Client: My target is a bacterial PilZ domain-containing protein, with this sequence: MTEERRREIRPESLNLLDYLVVDKEGKQGEYSMGRTINVSEGGVLIETHLPLALGQQVMLTMGLKDELVDVMGRVVHTKTVAERHQSGIEFFHVAQYDKKAISHYVKAFHKLYPETRNQPLY

My starting design is a 67-residue minibinder: MSEKEERASLIKLLISYVDALPYPEDKEEFAYEVILLKSEGEAENIEDLREKAREIFESVKAEDDAR

The two are predicted to dock like this:
């Protein structure tokens, strides 16, 4: 598979989100909006109009179909294309309810689009 | 209402707007414009985001109706 396997956007995967940058003590910083590019069990690739930095921690609220998921994540890679910022977010401290919701969404998505099951998502 | 509940309510509202737009390109335009609201300083709080998102939705919808 080529680089194309990682950047496909599916209409059914247009998931809006917000994020809140937090420091290690939980002090709140920048609040803004974004969208998913892809979602996996362990993380998410998001697109934003404000840049995120490697190592930043974020509190995400994501709409996965008709479920809302709250997760903490850490920025593990970034890419900027034409003033759009893509950030790979690795989840951590995920409550059991949120883990189940994410897993359910990911399994359902791969059932609809089997070609995506083995692609790196973030 | 708590901030967490306000954020959840906002995201649910935005989902409903996306679902109400029939064409994929309109869904993308709506999402793009809403995401820009914070980066351009157009919205200061969640209530502003709700109001501006409605305006964007109605603008995109009006373009559909002109088709």
């Amino acid at each position: 598979m080529t680089e194309e396997r990682r950047r496909e956007i599916r209409p059914e995967s247009l998931n809006l989100l917000d994020y809140l940058v937090v420091d290690k003590e939980g002090k709140q910083g920048e609040y803004s909006m974004g969208r998913t590019i892809n979602v996996s069990e362990g993380g998410v690739l998001i697109e934003t109009h404000l840049p995120l930095a490697l190592g930043q921690q974020v509190m995400l609220t994501m709409g996965l179909k008709d479920e809302l998921v709250d997760v903490m994540g850490r920025v593990v890679h970034t890419k900027t294309v034409a003033e759009r910022h893509q950030s790979g977010i690795e989840f951590f401290h995920v409550a059991q309810y949120d883990k189940k919701a994410i897993s359910h969404y990911v399994k359902a998505f791969h059932k609809l689009y089997p070609e995506t099951r083995n692609q790196p998502l973030y | 209402m708590s901030e967490k509940e306000e954020r959840a309510s906002l995201i649910k509202l935005l989902i409903s707007y996306v679902d109400a737009l029939p064409y994929p390109e309109d869904k993308e335009e709506f999402a793009y414009e809403v995401i820009l609201l914070k980066s351009e300083g157009e919205a200061e709080n969640i209530e502003d985001l709700r109001e501006k998102a409605r305006e964007i939705f109605e603008s995109v919808k009006a373009e559909d109706d002109a088709r």

How does it sit on the target?

Consultant: Every structure and binding verdict here comes from computation, with no experiment behind it. The binder lays two helices across the target's strands. On helix 1, Arg7 forms a salt bridge with target Asp18, and Lys4 another with target Asp70, while Ile11 rests against target Leu17, Asp18 and Leu68. On helix 2, Glu28 pairs with target Arg35, Ile35 covers the target strand from Met33 to Arg35, and Lys38 lies against target Tyr31 and Ser32.

Client: What does Glu3Gln, near the start of helix 1, do?

Consultant: This mutant is more likely to bind, by the model, and becomes the parent for further substitutions. Glutamate only grazes target Gln28, whereas the neutral amide hydrogen-bonds to it. Binder Ile46 and Leu49 also settle against target Tyr31, although the bridge to target Asp70 goes. The gain may come from either the hydrogen bond or the added packing.

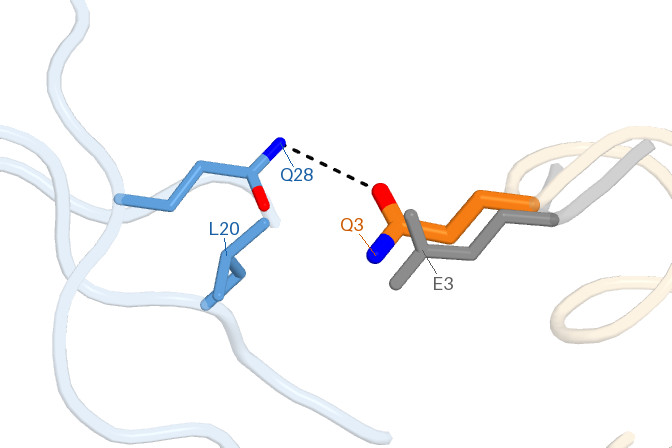
Glu3Gln is shown near target Leu20 and Gln28, with the old side chain gray, the new one orange and target residues blue. The close-ups each come from a single predicted structure, whose polar contacts are dashed; a bond that most other predictions lack is treated as absent in the text.

Client: What about Leu36Asn with Ser39Asn, on helix 2?

Consultant: The model makes this pair less likely to bind, so the parent stays. Both positions keep their contacts around target His49, and the asparagines add hydrogen bonds to target His49 and Ser32, but binder Ile11 loses target Thr61. Those bonds may not repay the cost of taking water away from two amides, though neither substitution can be blamed alone.

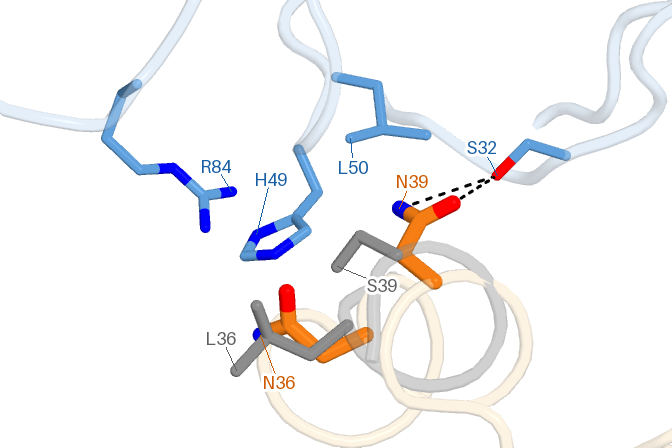
Leu36Asn and Ser39Asn are shown with target Ser32, His49, Leu50 and Arg84.

Client: And Lys4Pro, in helix 1?

Consultant: It is predicted to be less likely to bind and is dropped. The parent's lysine only brushes target Asp70, and proline has no lasting contact. Neighbouring Gln3 loses its hydrogen bond to target Gln28, perhaps because proline's rigid ring alters the start of the helix.

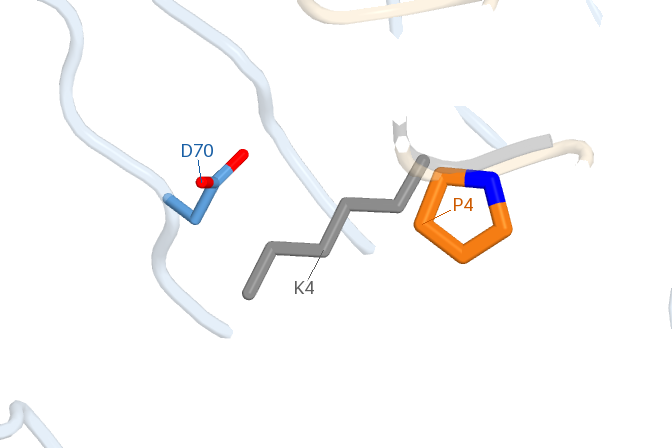
Lys4Pro is shown beside target Asp70.

Client: How does Leu10Glu fare, further along that helix?

Consultant: Binding is less likely, by the model, so leucine stays. It lightly touches target Tyr31 and Met33. Glutamate hydrogen-bonds to that tyrosine but brings a negative charge close to target Asp18, and binder Lys38 and Ile46 lose their hold on the ring. Repulsion and lost packing plausibly outweigh the new bond.

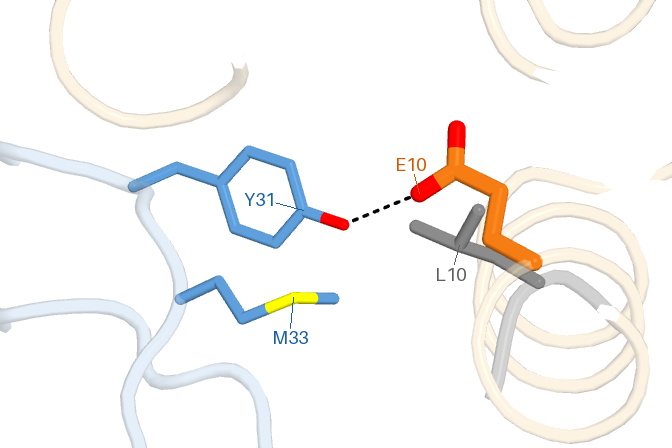
Leu10Glu is shown with target Tyr31 and Met33.

Client: What happens with Lys38Ala, on helix 2?

Consultant: The model rates it more likely to bind, and it becomes the parent. Lysine lies along target Tyr31 and Ser32, while alanine sits against target Met33. Binder Leu14 and Val34 now reach that methionine too, and binder Ser39 hydrogen-bonds to target Ser32. Removing a long, charged side chain seems to let the neighbours fit more closely.

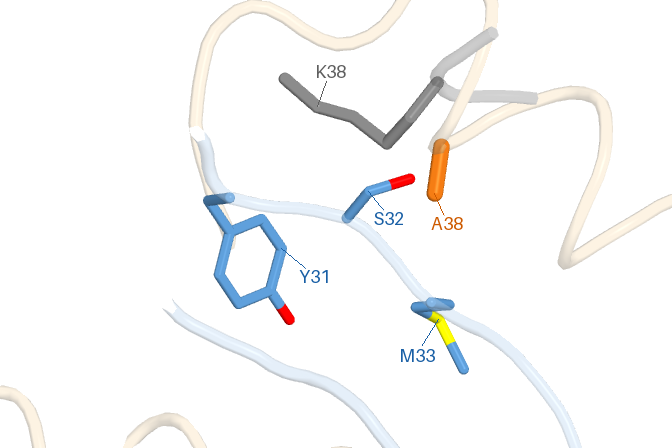
Lys38Ala is shown with target Tyr31, Ser32 and Met33.

Client: And Arg7Tyr, on helix 1?

Consultant: That mutant is far less likely to bind, by the model, and is set aside. Arginine pairs with target Asp18, hydrogen-bonds to target Thr61 and the Met59 backbone, and leans on target Tyr31. Tyrosine keeps only the last contact. A neutral ring apparently cannot replace a charged group that donates several hydrogen bonds.

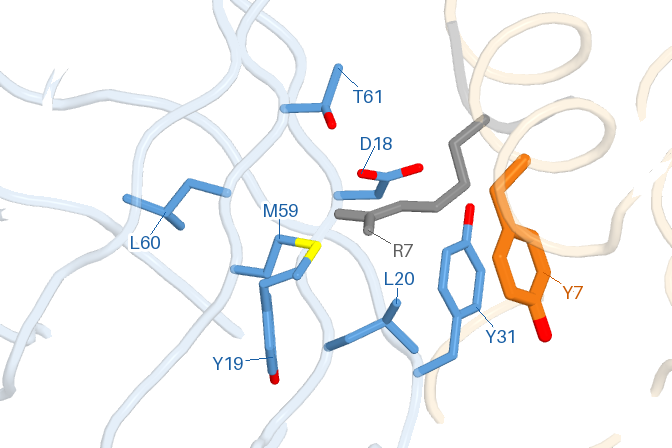
Arg7Tyr is shown among target residues including Asp18, Tyr31, Met59 and Thr61.

Client: What about Arg7Thr with Leu36Glu, one on each of those helices?

Consultant: Together they make predicted binding far less likely, and neither is kept. Threonine touches only target Tyr31, while glutamate rests on target His49 as leucine does. Binder Lys4 regains its bridge to target Asp70, but binder Glu28 loses its own to target Arg35. I suspect the missing arginine network, although the pair doesn't isolate it.

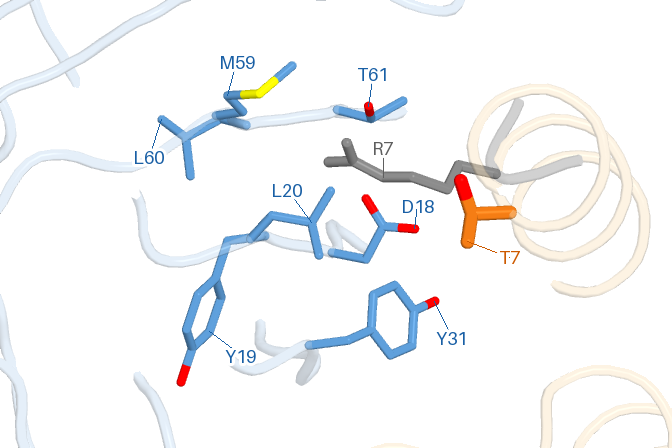
Arg7Thr is shown near target Asp18, Tyr31, Met59 and Thr61.

Client: How does Glu28Arg, on helix 2, turn out?

Consultant: It is less likely to bind, by the model, so glutamate remains. The salt bridge to target Arg35 disappears, and the new arginine merely skims target Leu14. Binder Ile35 also loses contact with target Arg35. A positive side chain seems poorly suited to this positive neighbour.

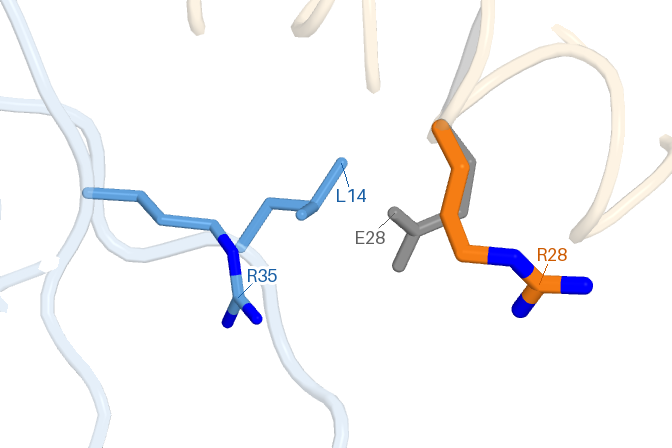
Glu28Arg is shown with target Leu14 and Arg35.

Client: And Ile11Phe, in the middle of helix 1?

Consultant: The model finds it far less likely to bind, and the parent stands. Isoleucine fits against target Leu17, Asp18, Thr61 and Leu68. Phenylalanine gives up the threonine and adds target Leu16, Met33 and Gly63, while binder Val34 loses that methionine. The wider contact doesn't explain such a drop, though the ring may be too bulky here.

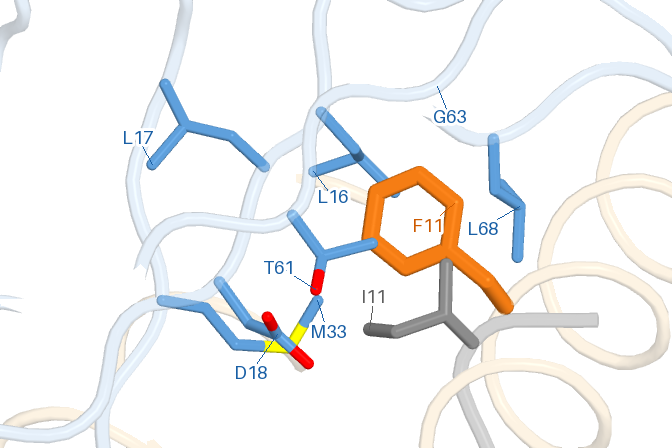
Ile11Phe is shown among target Leu16, Leu17, Asp18, Met33, Thr61, Gly63 and Leu68.

Client: What does Arg7Phe do?

Consultant: Binding becomes far less likely in the model, so arginine stays. Like tyrosine, phenylalanine retains target Tyr31 but loses the salt bridge and hydrogen bonds. Both single substitutions suggest that packing on this tyrosine is not enough.

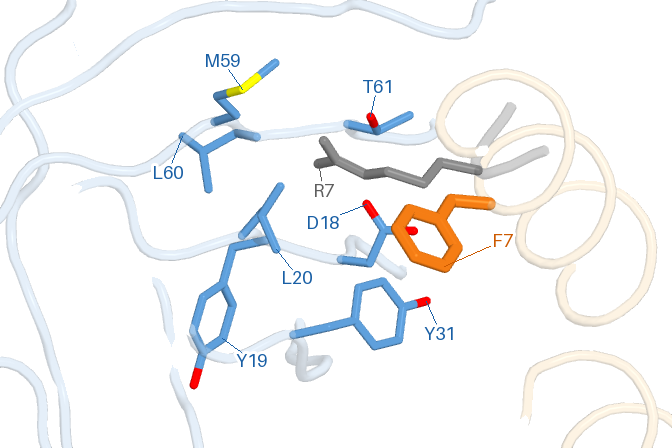
Arg7Phe is shown with target Asp18, Tyr31, Met59 and Thr61.

Client: And Ala38Met, back on helix 2?

Consultant: By the model, it is far less likely to bind, and alanine is retained. Where alanine meets only target Met33, methionine also spreads over target Tyr31 and Ser32. However, binder Val34 loses its packing and Ser39 its hydrogen bond, both of which arrive with alanine. A long side chain may prop the helix away even without a charge.

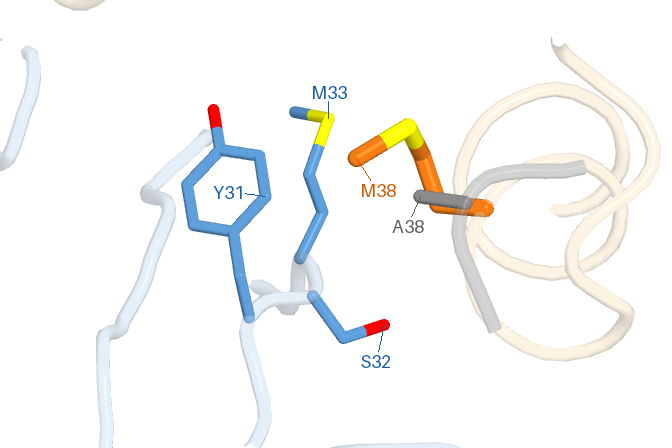
Ala38Met is shown beside target Tyr31, Ser32 and Met33.

Client: How about Gln3Tyr?

Consultant: The model finds it about as likely to bind as the parent, which stays. The hydrogen bond to target Gln28 gives way to packing against target Leu20. Binder Arg7 also reaches that leucine but loses its bond to the target Met59 backbone. The trade looks roughly even.

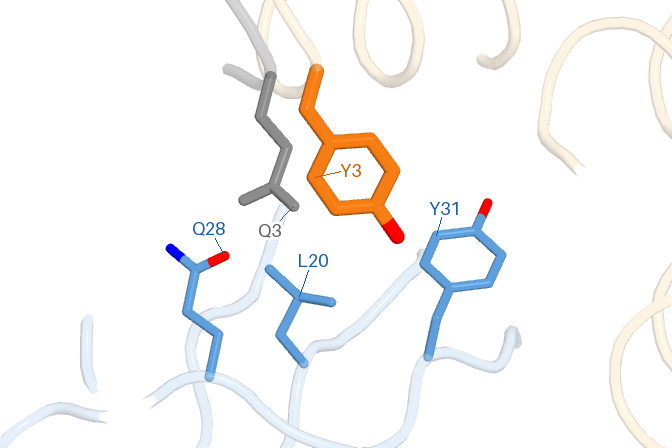
Gln3Tyr is shown with target Leu20, Gln28 and Tyr31.

Client: What about Arg7Leu with Leu14Tyr, both on helix 1?

Consultant: This mutant is far less likely to bind, by the model, and is discarded. Leucine at position 7 touches target Leu16, Asp18 and Thr61 without arginine's polar bonds. Position 14 loses target Leu16 and Met33 and finds no stable partner. The binder also sits differently, and the two effects can't be separated.

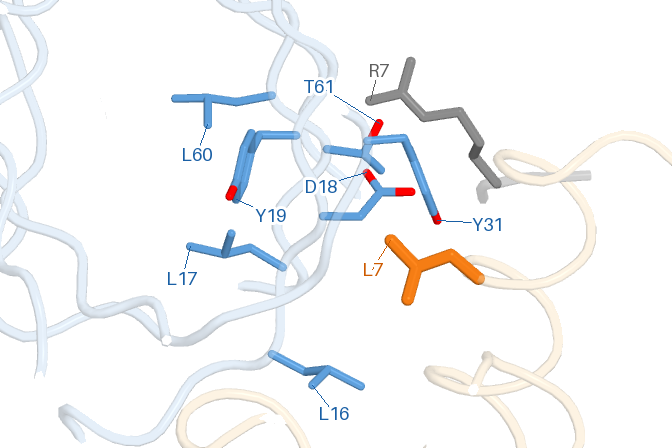
Arg7Leu is shown near target Leu16, Asp18, Tyr31 and Thr61.

Client: And Leu36Asp by itself?

Consultant: Its predicted likelihood of binding is essentially unchanged, so leucine stays. Aspartate keeps the contact with target His49 and adds a hydrogen bond to it. Meanwhile target Arg35 exchanges its bridge with binder Glu28 for a hydrogen bond and packing with binder Tyr32. Position 36 apparently need not be hydrophobic.

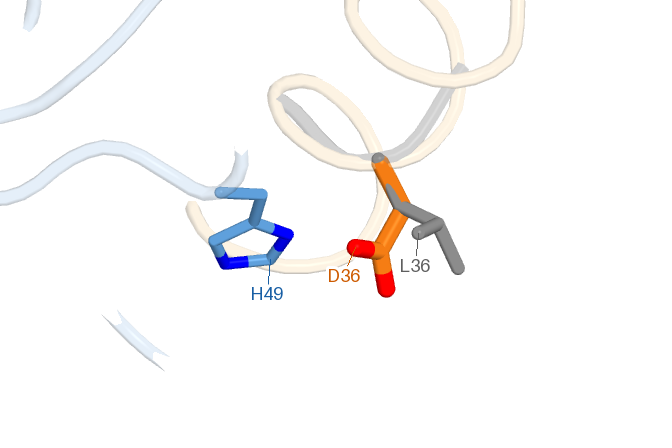
Leu36Asp is shown beside target His49.

Client: What happens with Glu28Ala and Ala31Gln, on helix 2?

Consultant: Binding is about equally likely, by the model, and the parent is kept. The salt bridge goes, but the new alanine's backbone hydrogen-bonds to target Arg35. At position 31, simple packing against target Leu14 gives way to hydrogen bonds with its backbone and with target Arg35. These may compensate for the lost charge pair.

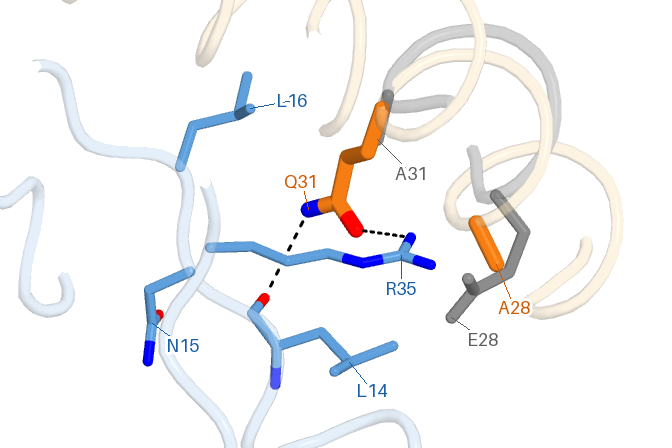
Glu28Ala and Ala31Gln are shown with target Leu14, Asn15, Leu16 and Arg35.

Client: How does Ala38Thr do?

Consultant: It comes out less likely to bind in the model and isn't kept. Threonine preserves alanine's contact with target Met33 and adds hydrogen bonds to that residue's backbone and to target Ser32. Those contacts don't explain the decline, but alanine's advantage over lysine, methionine and threonine suggests that space is tight.

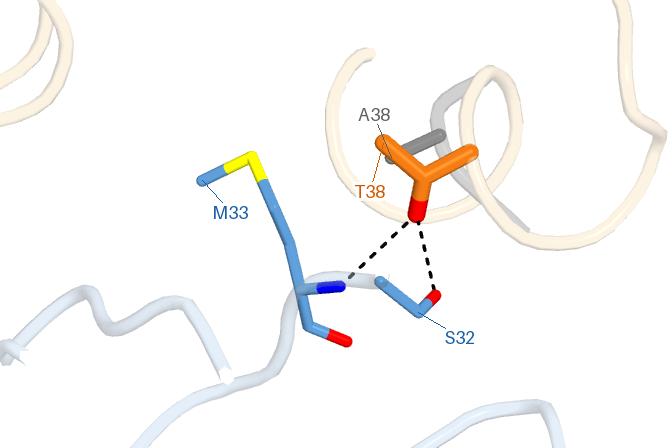
Ala38Thr is shown with target Ser32 and Met33.

Client: And Ile15Asn in helix 1, with Pro22Lys in the following loop?

Consultant: The pair is more likely to bind, by the model, and is carried forward. Isoleucine only grazes target Gly63, Lys65 and Leu68, whereas asparagine lies against target Leu16 and hydrogen-bonds to its backbone. Binder Val18 gains that leucine and binder Leu10 gains target Met33, although the bonds to target Gln28 and Met59 go. Position 22 has no lasting contact either way. Asparagine offers the visible explanation, but the altered loop could also contribute.

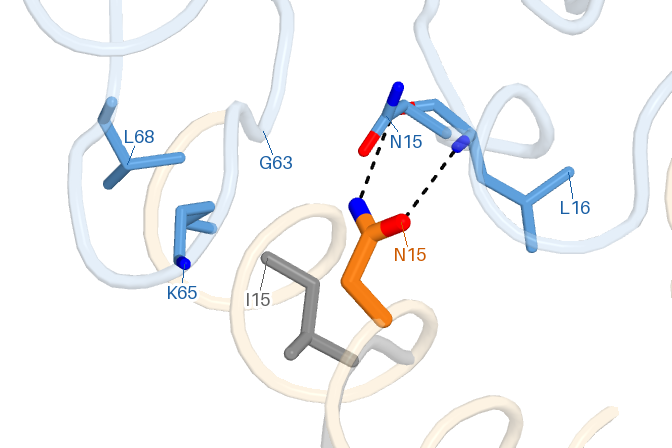
Ile15Asn is shown with target Asn15, Leu16, Gly63, Lys65 and Leu68.

Client: What about Ile11Tyr on helix 1 with Ile35His on helix 2?

Consultant: The model judges it far less likely to bind, so both isoleucines stay. In the parent, Ile11 meets target Leu17, Asp18, Thr61 and Leu68, and Ile35 covers target Leu16 and Met33 through Arg35. The mutant can't be placed reliably, so its contacts are unknown. Larger, more polar rings may disrupt this central packing.

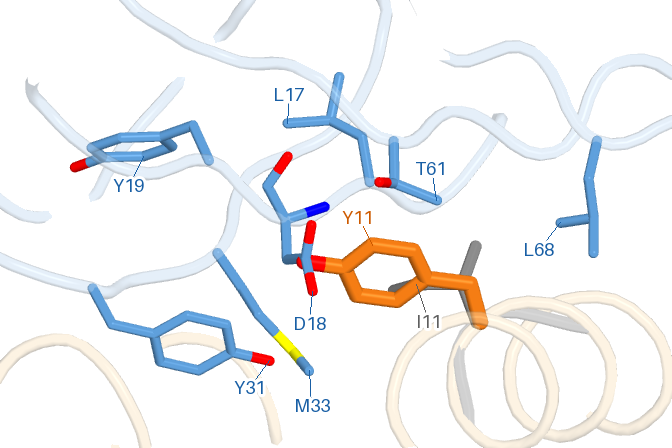
Ile11Tyr is shown with the mutant laid onto the parent's pose, near target Leu17, Asp18, Thr61 and Leu68.

Client: Which design is best overall?

Consultant: The one carrying Glu3Gln, Ile15Asn, Pro22Lys and Lys38Ala. By the model, it is far more likely to bind than the start, with a confidently predicted interface. Its sequence is: MSQKEERASLIKLLNSYVDALKYPEDKEEFAYEVILLASEGEAENIEDLREKAREIFESVKAEDDAR

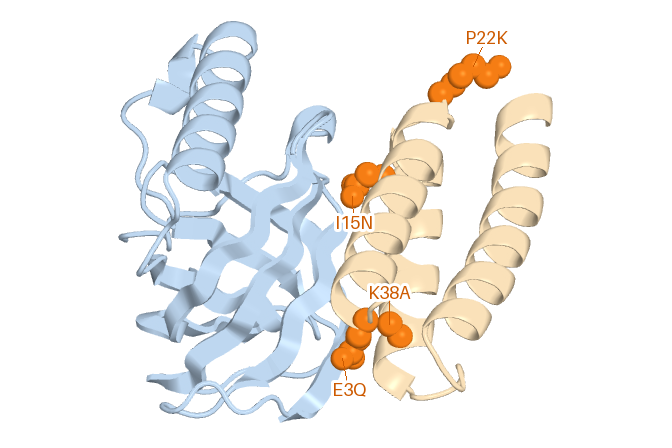
The final complex is shown with the target pale blue, the binder pale orange and side chains that differ from the start as orange spheres.

Client: So what does this target want from a binder?

Consultant: The predictions favor arginine at binder position 7, pairing with target Asp18 and hydrogen-bonding to target Thr61. Beside it they favor medium-sized hydrophobic side chains: binder Ile11 against target Leu17 and Leu68, and binder Leu10, Leu14 and Ile35 around target Met33. Position 38 does best as a small alanine. Target Arg35 suits either binder Glu28 or hydrogen-bonding partners, and binder Asn15, tried only alongside Lys22, engages the target's Leu16 backbone. Positions 3 and 36 allow some variety.

They disfavor replacing binder Arg7, an aromatic ring at 11, bulk at 38, a negative charge at 10, a positive charge at 28 and proline at 4. Extra contacts alone don't ensure a better prediction, because size and charge also have to suit the site.